# Fitting a nanobody to a Streptomyces DUF3077 protein

A loop tyrosine, ringed by nanobody side chains, marks this site on a DUF3077 domain-containing protein from Streptomyces. All structures and outcomes here come from computation, not experiment.

Target sequence: MAGSFSPLFDPDRDGLGYIPPLDQAIERARETLAEKGSANLHDGDEMIRAAYGLAHVLASLLDALDADRAR

Starting nanobody: QVQLQESGGGLVQPGGSLRLSCAASGFISRNDIMNWVRQAPGEGREWVSSIRLRYGSTYYADSVKGRFTIARDNVKNTLYLLMDSLKSDDTAVYYCARERFDSDNGFFTPASWGQGTQVTVSS

Here is the predicted structure of the unmutated complex.
Amino acid sequence: MAGSFSPLFDPDRDGLGYIPPLDQAIERARETLAEKGSANLHDGDEMIRAAYGLAHVLASLLDALDADRAR
Amino acid sequence: QVQLQESGGGLVQPGGSLRLSCAASGFISRNDIMNWVRQAPGEGREWVSSIRLRYGSTYYADSVKGRFTIARDNVKNTLYLLMDSLKSDDTAVYYCARERFDSDNGFFTPASWGQGTQVTVSS
């Protein structure tokens, strides 16, 4: 029953329910990259958390960028 | 678990003012982001304003900048949205929304939403 598939980011599961402003999305992305960009490649759990966090902020940043361009 | 309850909405004329309140029941971390989000009939949710509690930094959508002010009263555990120079385009249900920082994964995730308070601006 529980799936053998769990995407890193699912907008229905993980979305905020609104699009943050681009300047906040950039700030959040820079913060996550600074924190997760040095994840230990030999620590599998740390790598999964980094991938999950980076996928989240990238998705949010792209949503904010798309919204900003449509204005 | 944190519960959020908005109040202060109502019917106002264009140019009028309102103060919205969002009372929180429970602990809110300094790492959280508190937001005002609005939704007009038949529209998607529109982010309005945020305050990052750790630094007190405030952010506003271009559509409300200069007219709206977000503020926090830590003693009363209450978030405010001071709305001046209201326009018909501001008509919406206004929600208070809390984002929690997930320190394990390094991103903000939705944590709490209020039930909303109606603001109607009509001549």

Numbering is sequential along each chain. That tyrosine, target Tyr18, initially meets binder Asn35, Val37, Trp47, Glu99 and Trp113, while the binder's CDR2 and CDR3 loops reach the target's helices. Each mutant is compared with the baseline, the best design so far.

## 1. N105F and P110V

Problem: In CDR3, Asn105 rests against target Tyr52, and Pro110 against target Leu16. Do N105F and P110V weaken predicted binding?

Solution: No, they strengthen it, and both enter the baseline. Phe105 adds contact with target Arg49, and Val110 with target Tyr18, though binder Asn35 and Glu99 lose packing there. Added nonpolar contact probably helps, but this mutant cannot divide the credit.

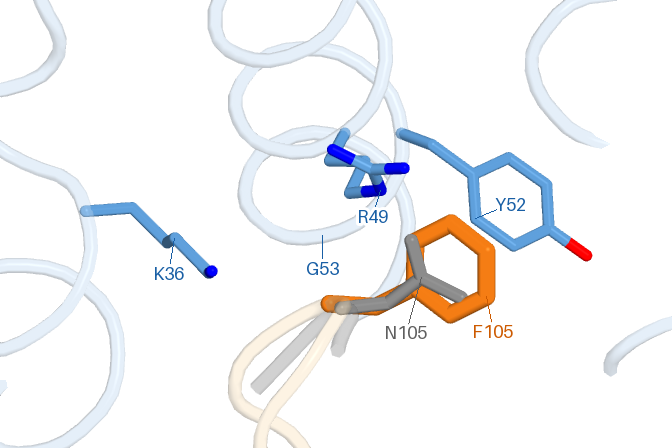
N105F, with the old side chain gray, the new one orange, and target Lys36, Arg49, Tyr52 and Gly53 blue. Dashes in these pictures mark polar contacts in a single prediction; the text goes by what most predictions agree on, which may be fewer bonds.

## 2. R52H and F105D

Problem: Arg52 in CDR2 forms salt bridges with target Glu27 and Glu31, and binder Phe105 lies against target Arg49 and Tyr52. Can the R52H/F105D mutant out-bind the baseline?

Solution: No, it is predicted to fall short. No reliable bound arrangement emerges, perhaps because salt bridges and aromatic packing are sacrificed together.

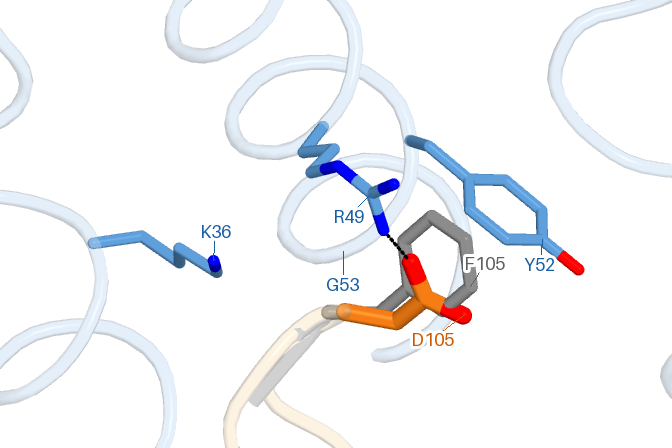
F105D beside target Lys36, Arg49, Tyr52 and Gly53.

## 3. T109S

Problem: Thr109 in CDR3 only grazes target Leu16. Is T109S likely to harm binding?

Solution: No, it is predicted to be neutral, and the baseline stays. Serine's contact is equally marginal, so the missing methyl group probably matters little.

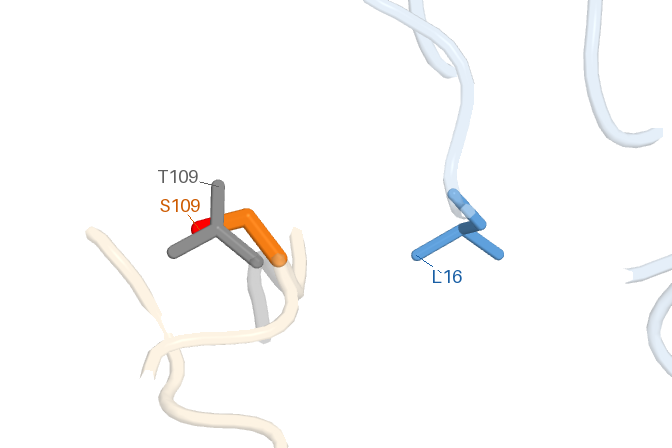
T109S beside target Leu16.

## 4. S50L

Problem: Ser50 in CDR2 hydrogen-bonds to target Gln24. Does S50L make the nanobody a weaker binder?

Solution: No, a stronger one by prediction, and the change is kept. Leucine packs against Gln24, and binder Asn35 regains its packing with target Tyr18. Nonpolar bulk seems worth more here than serine's hydrogen bond.

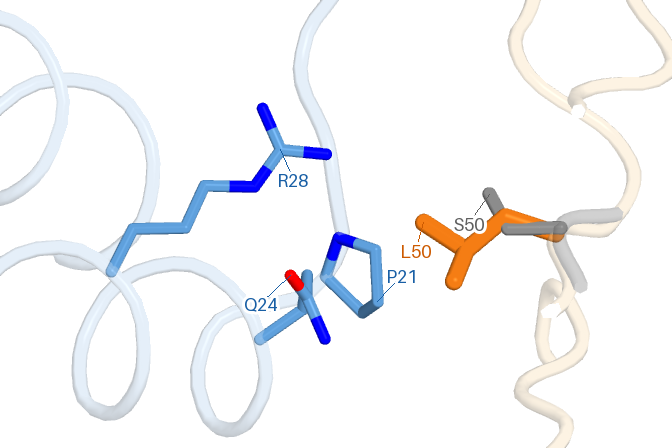
S50L beside target Pro21, Gln24 and Arg28.

## 5. E99V and G106T

Problem: In CDR3, Glu99 touches target Leu16, hydrogen-bonds to Tyr18 and pairs with Arg28, while Gly106 makes a backbone hydrogen bond with target Thr32. Can the E99V/G106T mutant out-bind the baseline?

Solution: No, it falls far short in the prediction, with no dependable placement on the target. Valine cannot replace glutamate's polar bonds, and threonine may crowd glycine's spot. Either could be responsible.

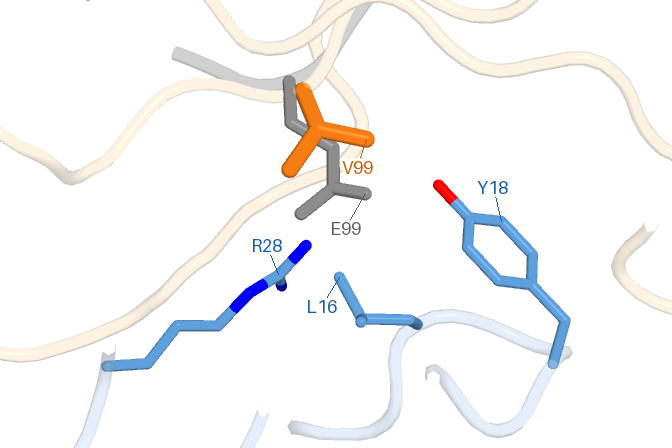
E99V, laid onto the earlier design's pose, beside target Leu16, Tyr18 and Arg28.

## 6. R52N and D104E

Problem: Binder Arg52 touches target Gln24 and bridges to Glu27 and Glu31. Asp104 in CDR3 has a backbone hydrogen bond with target Lys36. Are R52N and D104E likely to harm binding?

Solution: Yes, the pair is predicted to be harmful. Asn52 merely brushes Gln24, and binder Tyr59 and Ser103 lose hydrogen bonds. Glu104 keeps its backbone bond and reaches target Arg49, so the missing salt bridges are the likelier cause.

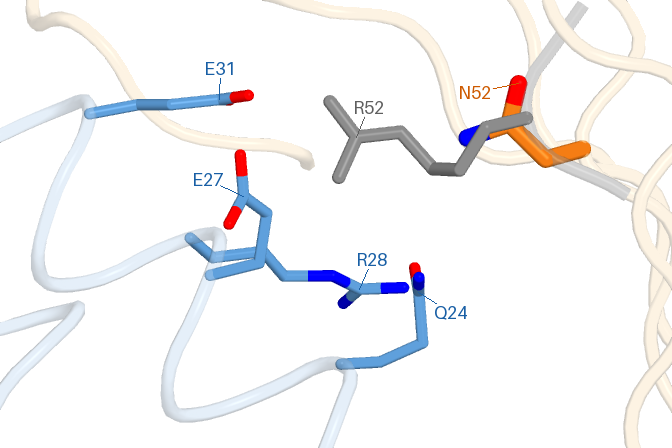
R52N beside target Gln24, Glu27, Arg28 and Glu31.

## 7. L50Q

Problem: Binder Leu50 sits against target Gln24. Does L50Q weaken binding?

Solution: Yes, predicted binding is weaker. Glutamine still meets Gln24, but binder Asn35 loses packing with target Tyr18, and binder Tyr59 lets go of target Asp23 and Glu27. A polar residue here may support its neighbors less well.

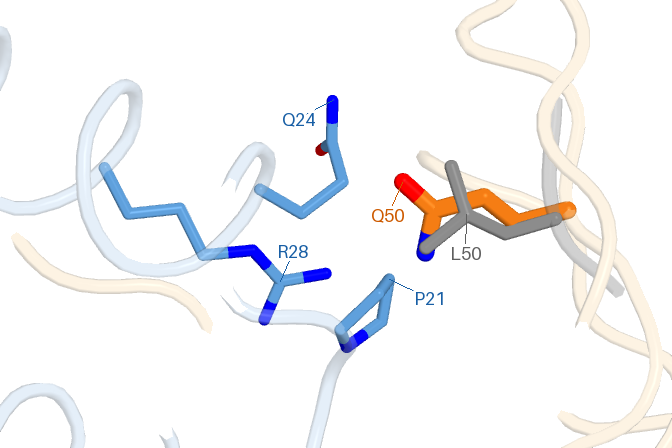
L50Q beside target Pro21, Gln24 and Arg28.

## 8. F105V

Problem: Binder Phe105 spans target Arg49 and Tyr52. Can the F105V mutant out-bind the baseline?

Solution: No, its computed binding falls short. Valine retains only Tyr52, suggesting that this position needs reach as well as nonpolar character.

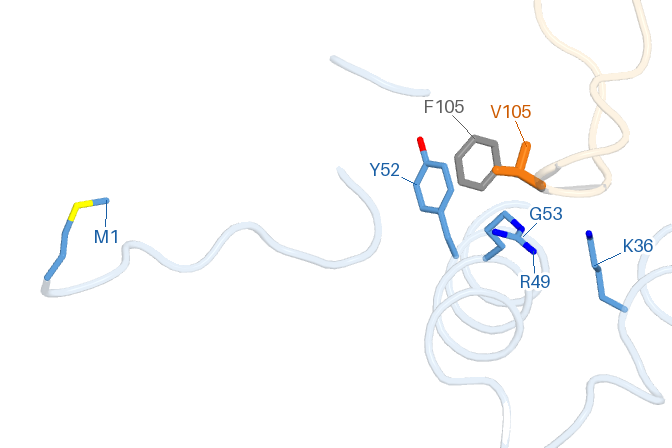
F105V beside target Lys36, Arg49, Tyr52 and Gly53.

## 9. D104I

Problem: Binder Asp104 holds target Lys36 through a backbone hydrogen bond. Is D104I likely to harm binding?

Solution: No, the prediction is about level, and the change is not kept. Isoleucine preserves the bond and adds packing against target Arg49. The useful contact here seems to depend little on the side chain.

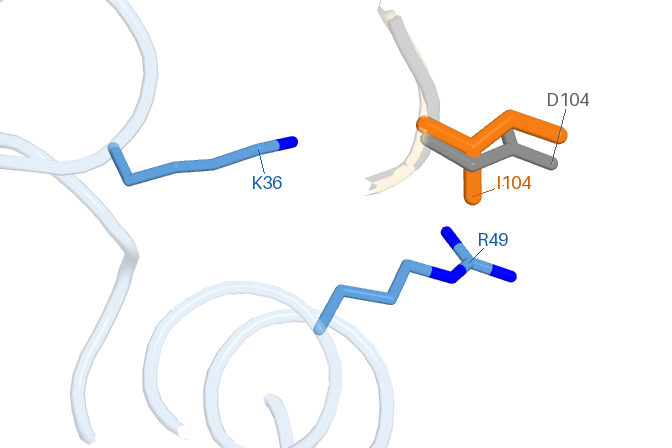
D104I beside target Lys36 and Arg49.

## 10. S103E and F107R

Problem: In CDR3, Ser103 has a backbone hydrogen bond with target Lys36, and Phe107 covers target Tyr52, Gly53 and His56. Do S103E and F107R weaken binding?

Solution: No, predicted binding is roughly unchanged, so the baseline stands. Glu103 keeps the backbone bond, while Arg107 lies against Tyr52 and His56 and hydrogen-bonds to the former. Arginine's long, flat-tipped side chain may stand in for the ring.

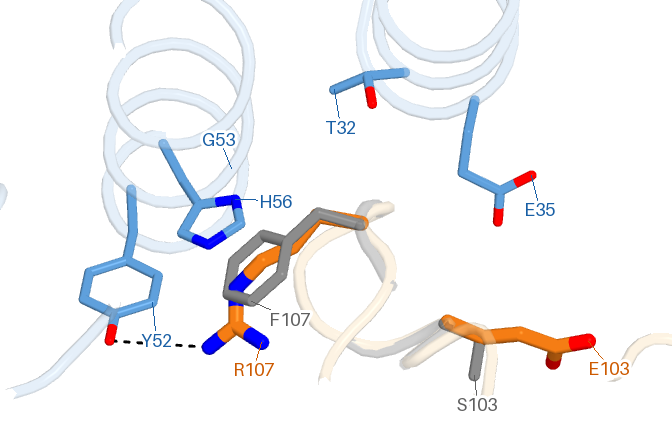
F107R and S103E with target Thr32, Glu35, Tyr52, Gly53 and His56.

## 11. Y59K

Problem: Tyr59 in CDR2 touches target Asp23 and Gln24 and hydrogen-bonds to Glu27. Can the Y59K mutant out-bind the baseline?

Solution: No, it is expected to fall short. Lysine gains a salt bridge with Asp23 but loses Gln24 and Glu27. One charge pair apparently cannot replace tyrosine's broader fit along the helix.

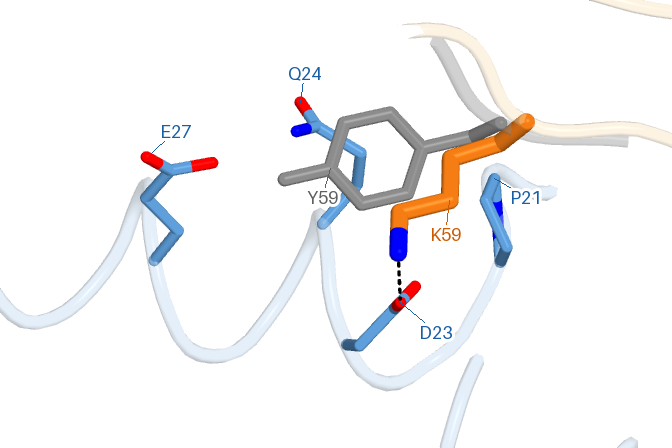
Y59K beside target Pro21, Asp23, Gln24 and Glu27.

## 12. N35Y and F107G

Problem: Asn35 in CDR1 touches and hydrogen-bonds to target Tyr18, and binder Phe107 meets target Tyr52, Gly53 and His56. Are N35Y and F107G likely to harm binding?

Solution: Yes, the predicted harm is large, and the complex cannot be modelled with confidence. Tyrosine may crowd Tyr18, while glycine removes a whole packing surface. Their shares are unknown.

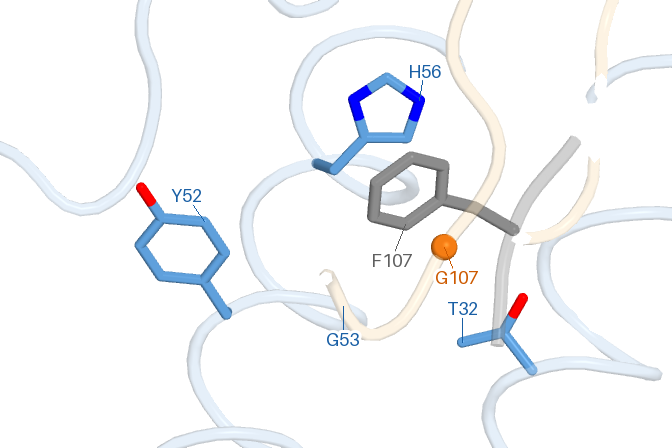
F107G beside target Thr32, Tyr52, Gly53 and His56.

## 13. D104Y and F105E

Problem: Binder Asp104 has its backbone bond with target Lys36, and binder Phe105 contacts target Arg49 and Tyr52. Do D104Y and F105E make a weaker binder?

Solution: Yes, a weaker one as modelled. Tyr104 keeps the backbone bond and both touches and hydrogen-bonds to Arg49, but Glu105 meets only Tyr52. Losing the phenyl ring probably outweighs the new contacts.

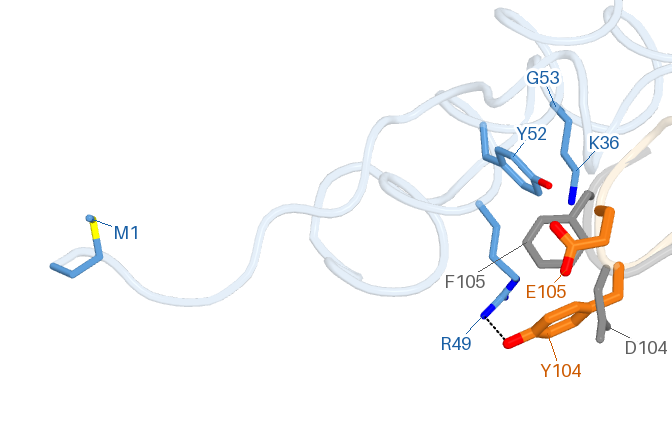
F105E and D104Y with target Lys36, Arg49, Tyr52 and Gly53.

## 14. F101W

Problem: Phe101 in CDR3 leans on target Glu35. Can the F101W mutant out-bind the baseline?

Solution: Yes, by prediction it can, and it becomes the baseline. Tryptophan covers target Glu31 and Glu35 and hydrogen-bonds to the latter, while binder Tyr59 gains a hydrogen bond to target Gln24. The larger ring and its NH donor probably suit this acidic patch.

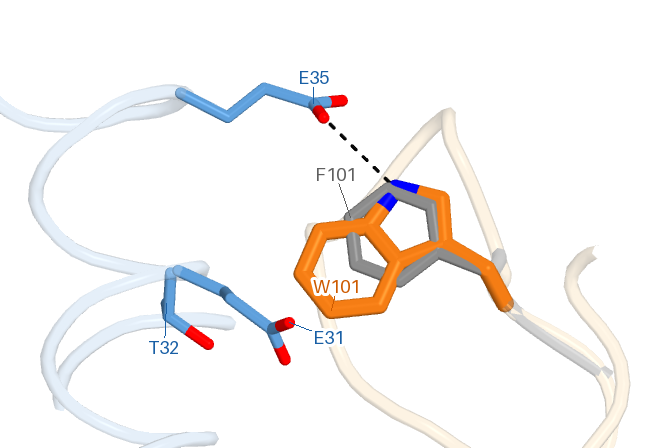
F101W beside target Glu31, Thr32 and Glu35.

## 15. F105T

Problem: Binder Phe105 still rests on target Arg49 and Tyr52. Is F105T likely to harm binding?

Solution: Yes, it is predicted to be very harmful. Threonine, like valine, reaches only Tyr52. Its polarity may add to the cost, though the contacts do not explain the larger drop.

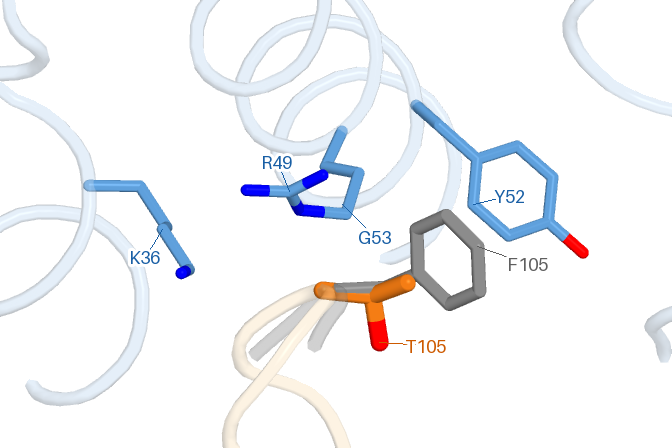
F105T beside target Lys36, Arg49, Tyr52 and Gly53.

## 16. F105Q and G106D

Problem: Binder Phe105 touches target Arg49 and Tyr52, and neighboring Gly106 has a backbone bond with target Thr32. Do F105Q and G106D weaken binding?

Solution: Yes, computed binding is far weaker. Gln105 only skims target Lys36 and Arg49, Asp106 finds no lasting contact, and binder Trp101 loses its hydrogen bond. Together the changes may unseat this stretch of CDR3.

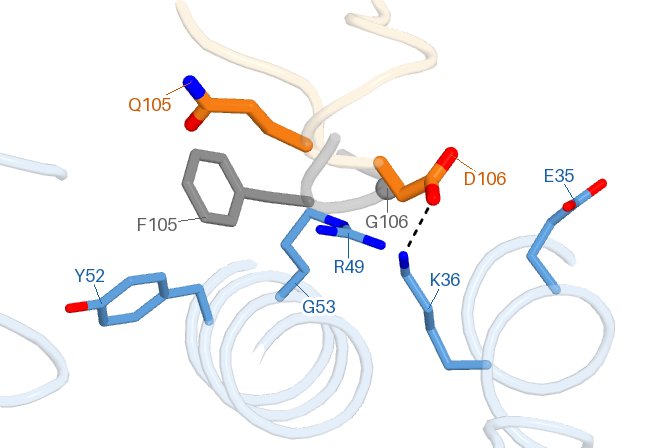
F105Q and G106D with target Glu35, Lys36, Arg49, Tyr52 and Gly53.

## 17. F107S

Problem: Binder Phe107 lies across target Tyr52, Gly53 and His56. Can the F107S mutant out-bind the baseline?

Solution: No, it is predicted to fall short. Serine touches and hydrogen-bonds to His56 but loses Tyr52 and Gly53. Unlike arginine, it seems too small to cover this surface.

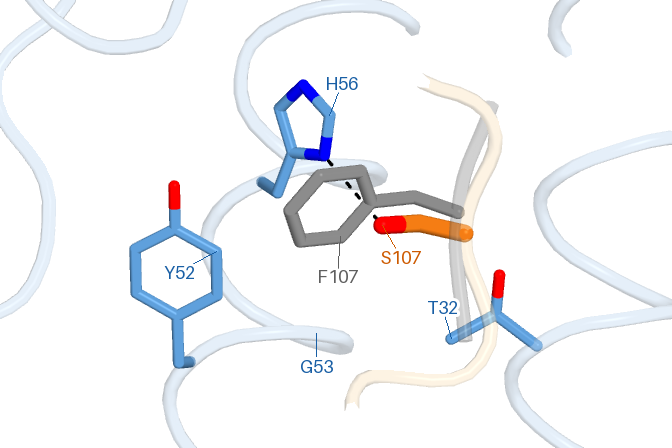
F107S beside target Thr32, Tyr52, Gly53 and His56.

## What this target wants

The best design is mutant 14, carrying S50L, F101W, N105F and P110V. Its predicted binding is far better than the start's, and its interface is modelled with moderate confidence.

Final nanobody: QVQLQESGGGLVQPGGSLRLSCAASGFISRNDIMNWVRQAPGEGREWVSLIRLRYGSTYYADSVKGRFTIARDNVKNTLYLLMDSLKSDDTAVYYCARERWDSDFGFFTVASWGQGTQVTVSS

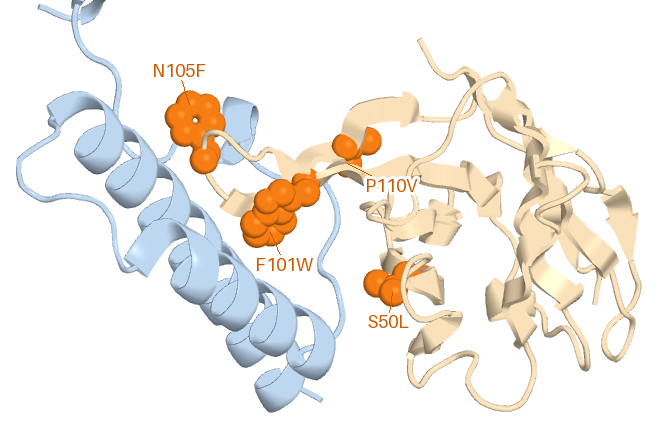
The final complex, with the target pale blue, the binder pale orange, and side chains that differ from the start as orange spheres.

The predictions favor large CDR3 side chains against the target's helices: tryptophan at 101, phenylalanine at 105, and phenylalanine or possibly arginine at 107. In CDR2 they favor nonpolar Leu50, positive Arg52 facing the target's glutamates, and Tyr59. Binder positions 103, 104 and 109 appear more tolerant.

Binder Asn35 and Glu99, which hydrogen-bond to target Tyr18, look worth keeping, as does Gly106, although these three and Arg52 are changed only in double mutants. The predictions disfavor small or polar residues at 105, tiny ones at 107, and trading broad packing for a single hydrogen bond or salt bridge.